# Fitting a minibinder to a mixed surface on a Ycf48/Hcf136-like protein

A site that mixes greasy side chains, charged groups and exposed backbone poses a chemical problem. Covering the nonpolar patches is favorable, but each polar group buried along with them gives up its water and needs a new partner. The target here, a photosynthesis system II assembly factor Ycf48/Hcf136-like domain-containing protein from Gammaproteobacteria, presents such a site across a helix, several loops and neighboring strands.

Target sequence: MLLALLISGCEAPLDLTLVEREIQKPIYRFDQLKAAASNHRRIIAVGDYGTVLTSLDKGETWQRTQLPTNSSLVAVASCEDGSFAAIDTVRKVWISDANGSEWQATQLETLESPMAVTCDPRGRFWITASFSTLIHSDETQANWQEISQQEDMQFTSIQWLDRDNGVVTGEFGSLYFTHDGGESWERGNDIPNEFYPMAAWFRSLDEGWVAGLSGTILHTKDRGETWHRQASVSKAPIYNLIPQGDRLYATGDNGTLLQLQGDRWQRVPDAPRLFSYLITAIPQGDERLLVMGGRGTISPIATPAEGAVQ

The binder is a 70-residue minibinder that meets this site with four strands and nearby loops.

Starting sequence: MQLVVFEHNNRYFAAIAVNDREYYAQLDDDGRILQALFLPPDDPEDVEVEELGLTEEDAQEIADALAALK

Here is the predicted structure of the unmutated complex.
Amino acid sequence: MLLALLISGCEAPLDLTLVEREIQKPIYRFDQLKAAASNHRRIIAVGDYGTVLTSLDKGETWQRTQLPTNSSLVAVASCEDGSFAAIDTVRKVWISDANGSEWQATQLETLESPMAVTCDPRGRFWITASFSTLIHSDETQANWQEISQQEDMQFTSIQWLDRDNGVVTGEFGSLYFTHDGGESWERGNDIPNEFYPMAAWFRSLDEGWVAGLSGTILHTKDRGETWHRQASVSKAPIYNLIPQGDRLYATGDNGTLLQLQGDRWQRVPDAPRLFSYLITAIPQGDERLLVMGGRGTISPIATPAEGAVQ
Amino acid sequence: MQLVVFEHNNRYFAAIAVNDREYYAQLDDDGRILQALFLPPDDPEDVEVEELGLTEEDAQEIADALAALK
């Protein structure tokens, strides 16, 4: 509801037609999208002020839902059963069914600040947090427990490679591995120079990438024992690494979208120039990415297979 | 400066006419502009907050209007 107009001087009233048009759109130019996930039937994007955007048609149209929170939703993941979990900045986890339409909140009993969420092959949600903490659900997704390595560092990402094997990245170049489905976690060799991994993706336990500030993208082929910087055409911070088939893409600040070509990162050919940060991308088959980020950016980008990573 | 402040979806916004241009802005809880769009008839353009050319009195007027709305 608009408040009554305040007029300075004897000028004509503001024409609010364009403003009213903007607030009726499902996606606002003011939306700061923070994360997205797909369960193959729905795409969910989340952002500031409890914002949830849902697409049923592979990103062609969107519906807006406002969760009953003023907090930012900072991460979202799907499970194999189609359910979604989103986390906010006040330590609530929001779980929905496969439609993404009904969300139930649970207050996590932790004092730590969550950062990322994923789902393991058993259907359990896992959340990374401050103080080397992992918080995970049981298979019913109703009960939560906390594991900490008792180190003062933020865990930045978690990825499950299969039922038994997972990788966690953290501040100061830390890496942790599990081989028992998350019952225990072992610290591996550090990423050199206390590298902060803003993004990570592992093809296997042996081969992976981490990325972050200054356009830095590091590659390991030996389970993190050694890391090699790959050349890139961009120095923008990298926020995510997105596999699509055998190809690997990077999203980052200032509209950055890169594809790995051999050992080098190049701009995706013929991609339109985007001016906001790109926080993630959702593959749509083998030849399209839906990139998302700040300023309400949701944009389809062609990714033809001829550029496949070797 | 002409100003309308309003609430929508638990966020605060302003429509602002200043320096012969009209803008649409999102505000923080103190009335500071977080992000702004220039509103030409065809398509909104993102603008830097400094581009609006607001005086300190203009900024205080926005803050006062938001406080009155609450």
């Amino acid at each position: 509801m608009l408040l009554a107009l305040l007029i300075s001087g004897c000028e004509a009233p503001l024409d609010l037609t364009l403003v009213e048009r903007e607030i009726q759109k499902p996606i606002y130019r003011f939306d700061q999208l923070k994360a997205a996930a797909s369960n193959h039937r729905r795409i969910i994007a989340v952002g500031d002020y409890g914002t949830v955007l849902t697409s049923l048609d592979k990103g062609e149209t969107w519906q807006r839902t406002q969760l009953p929170t003023n907090s930012s939703l900072v991460a979202v993941a799907s499970c194999e059963d189609g359910s979604f979990a989103a986390i906010d900045t006040v330590r609530k986890v929001w779980i929905s069914d496969a439609n993404g339409s009904e969300w139930q909140a649970t207050q996590l009993e932790t004092l730590e600040s969550p950062m990322a969420v994923t789902c393991d092959p058993r259907g359990r949600f896992w959340i990374t947090a401050s103080f080397s903490t992992l918080i995970h659900s049981d298979e019913t997704q109703a009960n939560w427990q906390e594991i900490s390595q008792q180190e003062d560092m933020q865990f930045t990402s978690i990825q499950w490679l299969d039922r038994d094997n997972g990788v966690v990245t953290g501040e100061f170049g830390s890496l942790y591995f599990t081989h028992d489905g998350g019952e225990s976690w072992e610290r591996g060799n550090d990423i050199p120079n206390e590298f902060y991994p803003m993004a990570a993706w592992f093809r296997s336990l042996d081969e992976g990438w981490v990325a972050g500030l200054s356009g830095t993208i590091l590659h390991t082929k030996d389970r993190g024992e050694t890391w090699h910087r790959q050349a890139s055409v961009s120095k923008a911070p990298i926020y995510n690494l997105i596999p699509q088939g055998d190809r690997l893409y990077a999203t980052g600040d200032n509209g950055t979208l890169l594809q790995l070509q051999g050992d080098r990162w190049q701009r995706v050919p013929d991609a339109p120039r985007l001016f906001s940060y790109l926080i993630t991308a959702i593959p749509q088959g083998d030849e399209r990415l839906l990139v998302m980020g700040g300023r309400g950016t949701i944009s389809p980008i062609a990714t033809p297979a001829e550029g496949a990573v070797q | 400066m002409q100003l309308v402040v309003f609430e929508h979806n638990n966020r605060y916004f302003a429509a602002i006419a200043v320096n012969d241009r009209e803008y649409y802005a999102q505000l923080d809880d103190d009335g500071r502009i977080l992000q702004a769009l220039f509103l030409p008839p065809d398509d909104p353009e993102d603008v830097e907050v400094e581009e609006l050319g607001l005086t300190e009195e203009d900024a205080q007027e926005i803050a006062d209007a938001l406080a009155a709305l609450k």

Every structure and outcome described here is computed, and none reflects a measured affinity.

Each round makes two replacements in the current lead, the best design so far, and these carry forward only if the variant scores above it. Because replacements come in pairs, neither can be assigned the result alone. Target residues are labelled as such, and all others belong to the binder.

## The first strand and the target's early loop

Round 1 applies V4Y/E22Q and scores above the starting design. On the first strand, V4 lies against target L14 and L16, whereas Y4 keeps only target L16, and A15 now meets target L14. On the third strand, Q22 retains the glutamate's contact with target L14, adds target D15 and hydrogen-bonds to its backbone.

An amide can donate a hydrogen bond and brings no negative charge near the aspartate, which may outweigh the loss of Q2's bond to the backbone of target A12. This variant becomes the current lead.

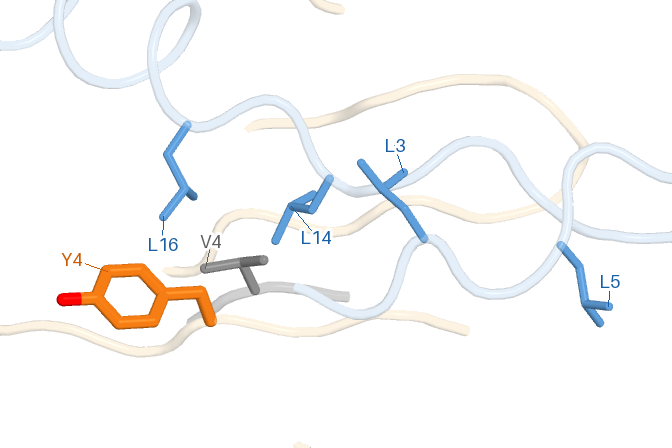
V4Y near target L14 and L16, with the old side chain in gray, the new one in orange and target residues in blue. The close-ups each come from a single predicted structure, whose polar contacts are dashed; the text follows the consensus of the predictions, so the two can differ.

## The charged contacts

In round 2, L3H/D46S scores below the current lead. Position 3 only grazes target L14 as either residue. The loop residue D46 forms salt bridges with target R29 and R295, while serine scarcely reaches the latter. Losing that charge pairing is the likeliest cost.

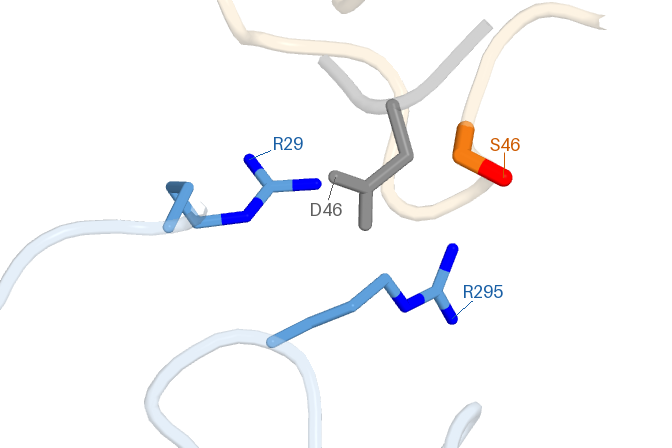
D46S beside target R29 and R295.

Round 3 tests R11N/L34R, which also scores below the lead. On the second strand, N11 stays against target Y49 but loses the arginine's salt bridge to target D31. On the fourth strand, R34 turns a marginal contact with target Y49 into packing and a hydrogen bond, and pairs with target D48. Neither these gains nor the removal of a positive charge near target R64 appears to compensate.

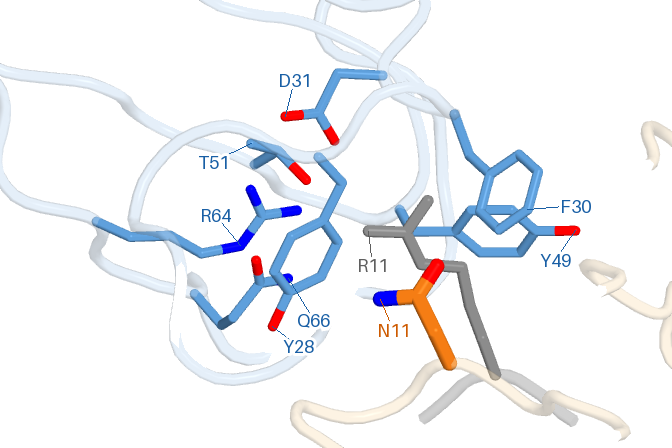
R11N among target Y28, D31, Y49 and R64.

## Along the target helix

Y4W/L39M, in round 4, scores below the lead. Tryptophan meets target L16 as tyrosine does, gaining no new partner for its bulk. The loop residue L39 rests against target L18, V19 and E22, of which methionine keeps only the first. A branched leucine may fill this patch better than a flexible, unbranched chain.

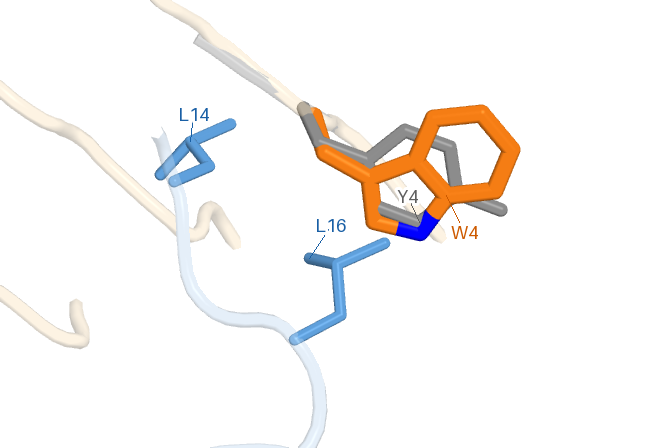
Y4W with target L14 and L16.

Round 5 brings Q26F/L39Y and scores far below the lead. On the third strand, F26 touches target F30 and Y49 but cannot make the glutamine's hydrogen bond to the latter. Y39 keeps target L18 and E22 while losing target V19, and the backbone bond from P41 to target R21 disappears. The rings may fit poorly, although these modest changes do not fully explain so large a drop.

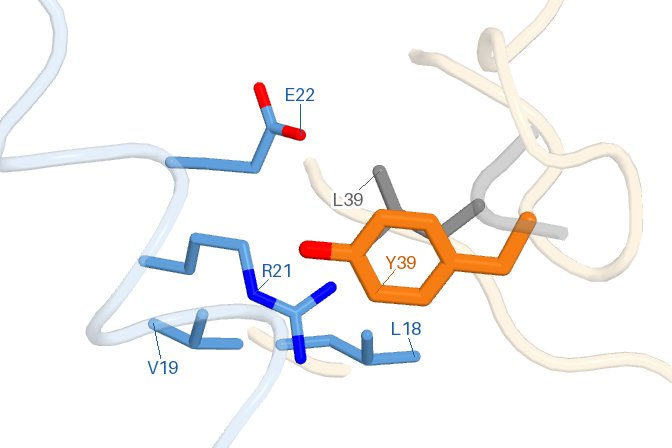
L39Y beside target L18, V19, R21 and E22.

With Y4I/L34Y, round 6 scores below the lead. I4 reaches target L14 as well as L16, while Y34 finds no stable partner. Elsewhere, Q22 no longer rests on target D15, and hydrogen bonds from Q35 to the backbone of target R29 and from P41 to target R21 are lost. Small losses across the interface may outweigh the local gain.

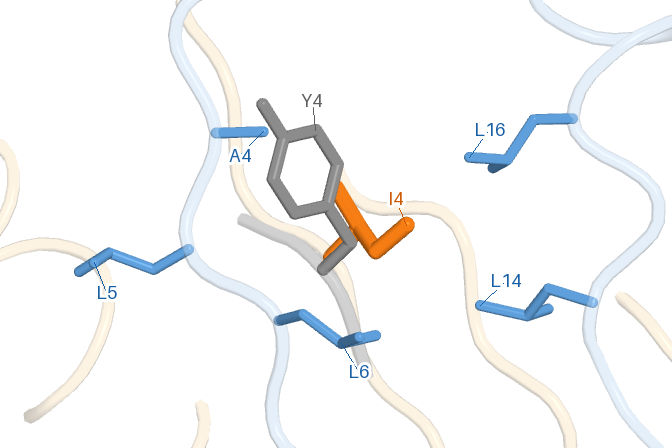
Y4I near target L5, L6, L14 and L16.

## The strands around target F30

Round 7 introduces Q2I/F13Y, and the variant scores far below the lead. In the lead, Q2 on the first strand contacts target L14, and F13 on the second lies against target F30. The variant cannot be placed reliably on the target, so its contacts are unknown. A tyrosine hydroxyl could be costly in a nonpolar spot, but that is conjecture.

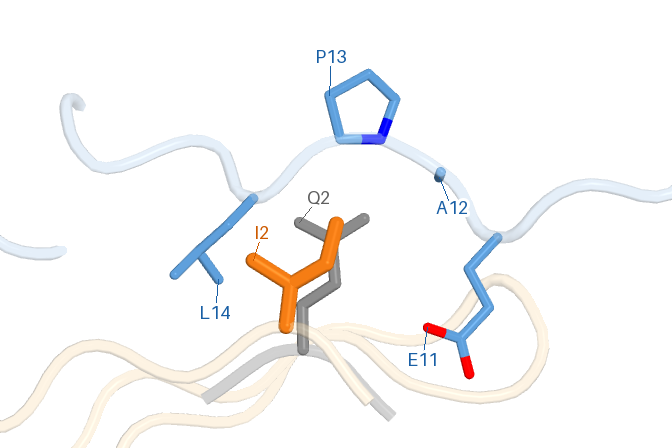
Q2I alongside target E11, A12, P13 and L14.

V18I/Q35K scores about level with the lead in round 8 and is not kept. Position 18, on the second strand, has no lasting target contact in either form. On the fourth strand, K35 stays against target F30 but drops the glutamine's hydrogen bonds to target Q32 and the backbone of target R29. Those bonds may be worth little, or new ones, such as H8's to the backbone of target I23, may offset them.

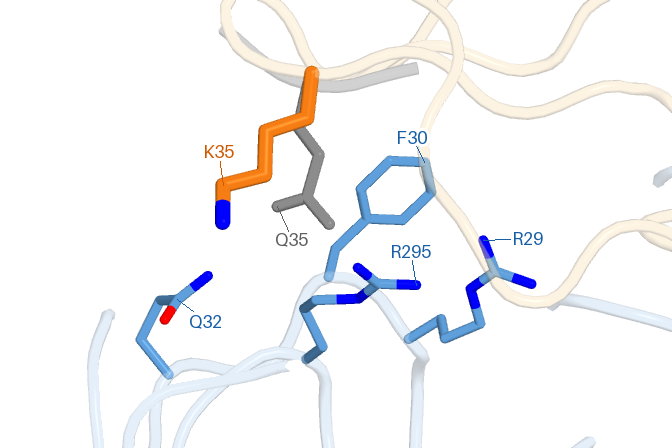
Q35K with target R29, F30, Q32 and R295.

In round 9, R11K/A36R scores far below the lead. Beforehand, R11 pairs with target D31 and leans on target Y49, while A36 on the fourth strand just brushes target F30. No trustworthy arrangement emerges for the variant, leaving the cause open. Lysine keeps the charge without arginine's broad hydrogen-bonding group, and R36 adds both bulk and charge, so either could contribute.

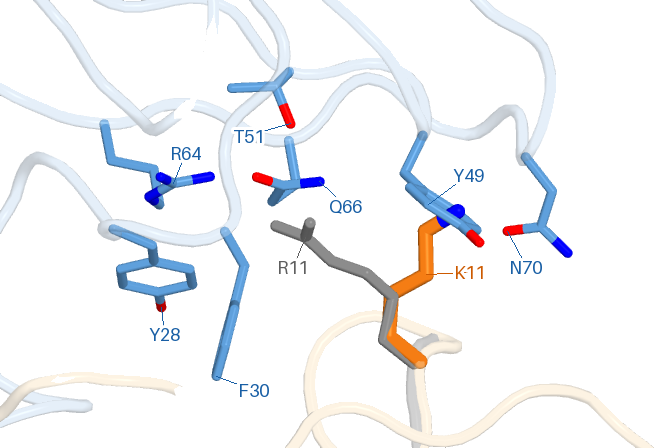
R11K, overlaid on the earlier design's pose, among target Y28, F30, Y49, T51 and R64.

Round 10 combines Y24T/D46P and scores below the lead. Y24, on the third strand, spans target V19, E22 and F30, but the short threonine reaches only the last of these. P46 touches target R29 and R295 without the aspartate's salt bridges. Together with round 2, this suggests that charge matters at position 46, though reduced contact with the helix may also count.

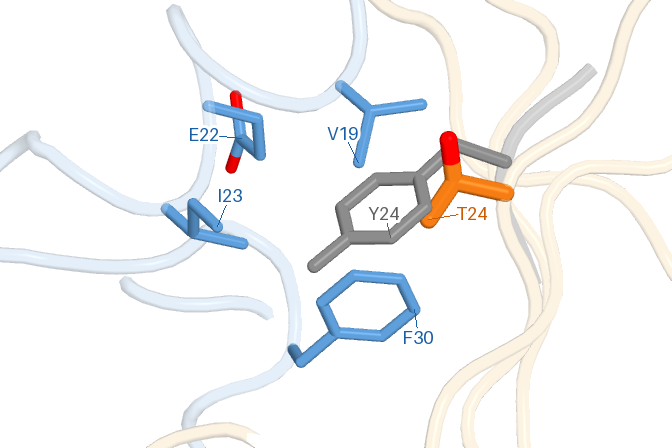
Y24T facing target V19, E22, I23 and F30.

## Loops and exposed target backbone

For round 11, N9W/L39S scores below the lead. The loop residue N9 hydrogen-bonds to target Y28 and touches target Q66. Tryptophan gives up that bond while spreading over target Y28, R64 and Q66. S39 retains target L18 but loses target V19 and E22. The added aromatic surface apparently does not repay the missing bond and thinner coverage of the helix.

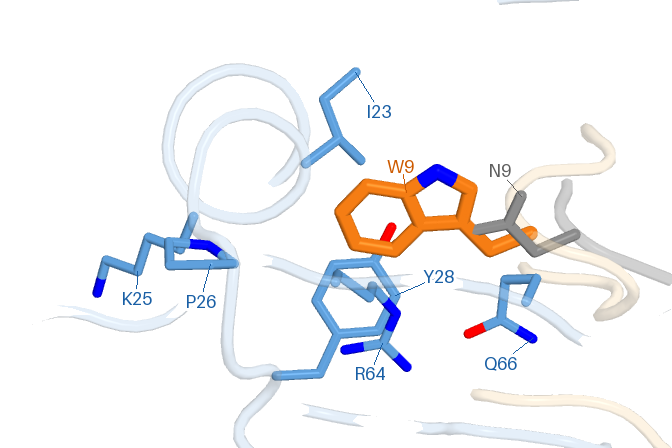
N9W near target Y28, R64 and Q66.

Round 12 makes Q22N/D43E and scores above the lead. Shorter than glutamine by a methylene, N22 keeps the hydrogen bond to the backbone of target D15 and adds another to that of target P13. Its packing shifts from target L14 and D15 to target L18. Loop position 43 has no consistent contact before or after, so a better match between amide and backbone is the more plausible explanation. Both replacements enter the current lead.

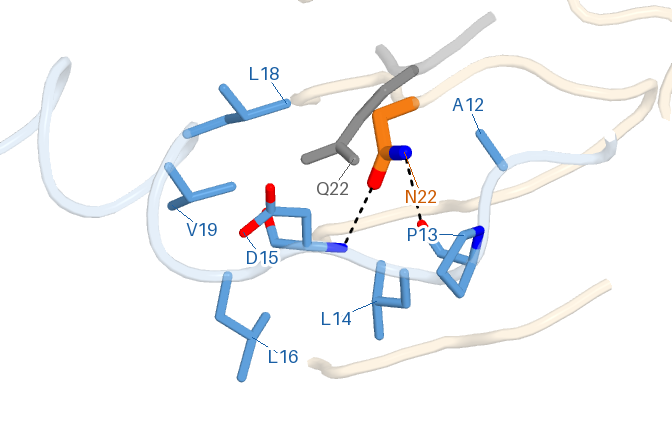
Q22N beside target P13, L14, D15 and L18.

N10H/A36I, in round 13, scores far below the new lead. There, the loop residue N10 hydrogen-bonds to the backbone of target L67, and A36 sits at the fringe of target F30. The variant's placement is too uncertain to give new contacts. Both larger residues tried at position 36 accompany this kind of result, hinting at limited room, but histidine could also disrupt the backbone bond.

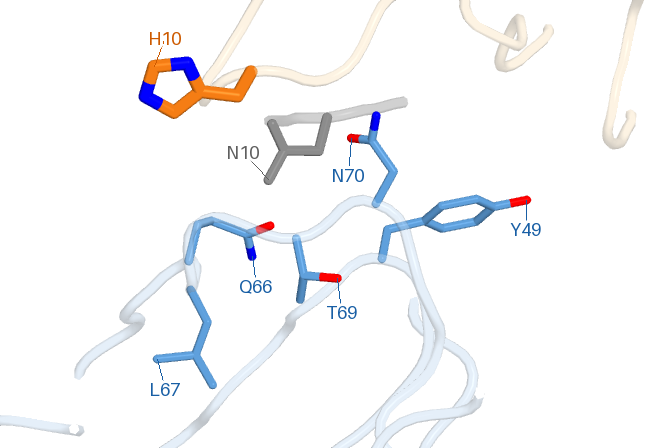
N10H with target Y49, Q66, L67 and N70.

## The face of the binder's sheet

In round 14, D20G/Q26E scores roughly even with the lead, which stays unchanged. Loop position 20 only skims target A12 either way. E26 remains against target F30 but loses the hydrogen bond to target Y49. R11's salt bridge and Q35's hydrogen bonds also disappear, while A15 gains target V19. The contacts do not explain why these losses cost so little.

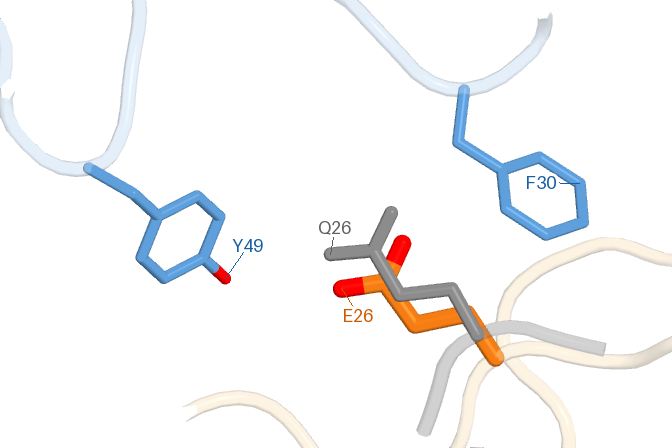
Q26E next to target F30 and Y49.

Round 15 tests Y4L/Y24L, which scores above the lead and replaces it. L4 preserves the contact with target L16. L24 keeps target E22 and F30 while releasing target V19 and I23. Meanwhile, H8 bonds to the backbone of target I23, and R11 gains contact with target Y28 and a bond to the backbone of target F30. The smaller nonpolar side chains may let the sheet settle more favorably.

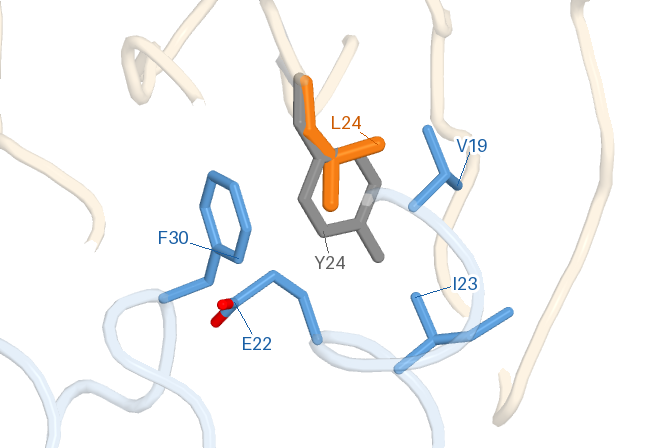
Y24L facing target V19, E22, I23 and F30.

## The whole interface

The best design overall is the round 15 variant. It differs from the start by V4L/E22N/Y24L/D43E and scores far above it, with a confidently predicted interface.

Final sequence: MQLLVFEHNNRYFAAIAVNDRNYLAQLDDDGRILQALFLPPDEPEDVEVEELGLTEEDAQEIADALAALK

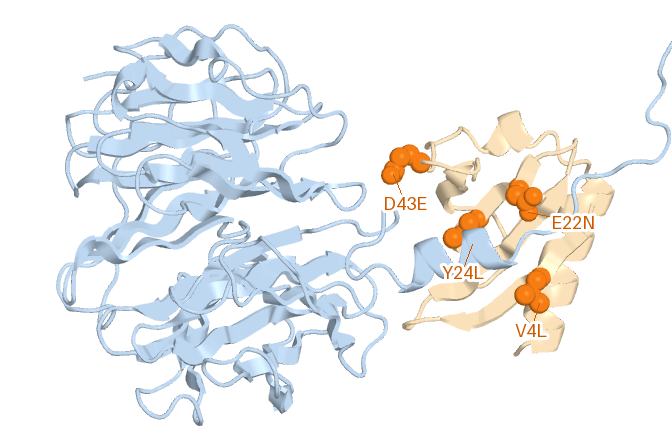
The final complex, with the target in pale blue, the binder in pale orange and side chains that differ from the start as orange spheres.

The predictions favor moderately sized nonpolar side chains along the target helix: L4 against target L16, L24 between target E22 and F30, and L39 across target L18, V19 and E22. F6 also covers the helix, while F13 and L37 help surround target F30.

Around that packing, they favor short amides at positions 10 and 22 to meet target backbone, asparagine at 9 for target Y28, arginine at 11 near target D31, and aspartate at 46 for target R29 and R295. Positions 26 and 35 tolerate the long polar alternatives tried, which keep contact with target F30.

With the caution that every replacement has a partner, the predictions argue against removing the charge at 46, exchanging R11 or L39, shortening position 24 to threonine, or enlarging A36. They also give little support to adding aromatic bulk simply to cover more of the target.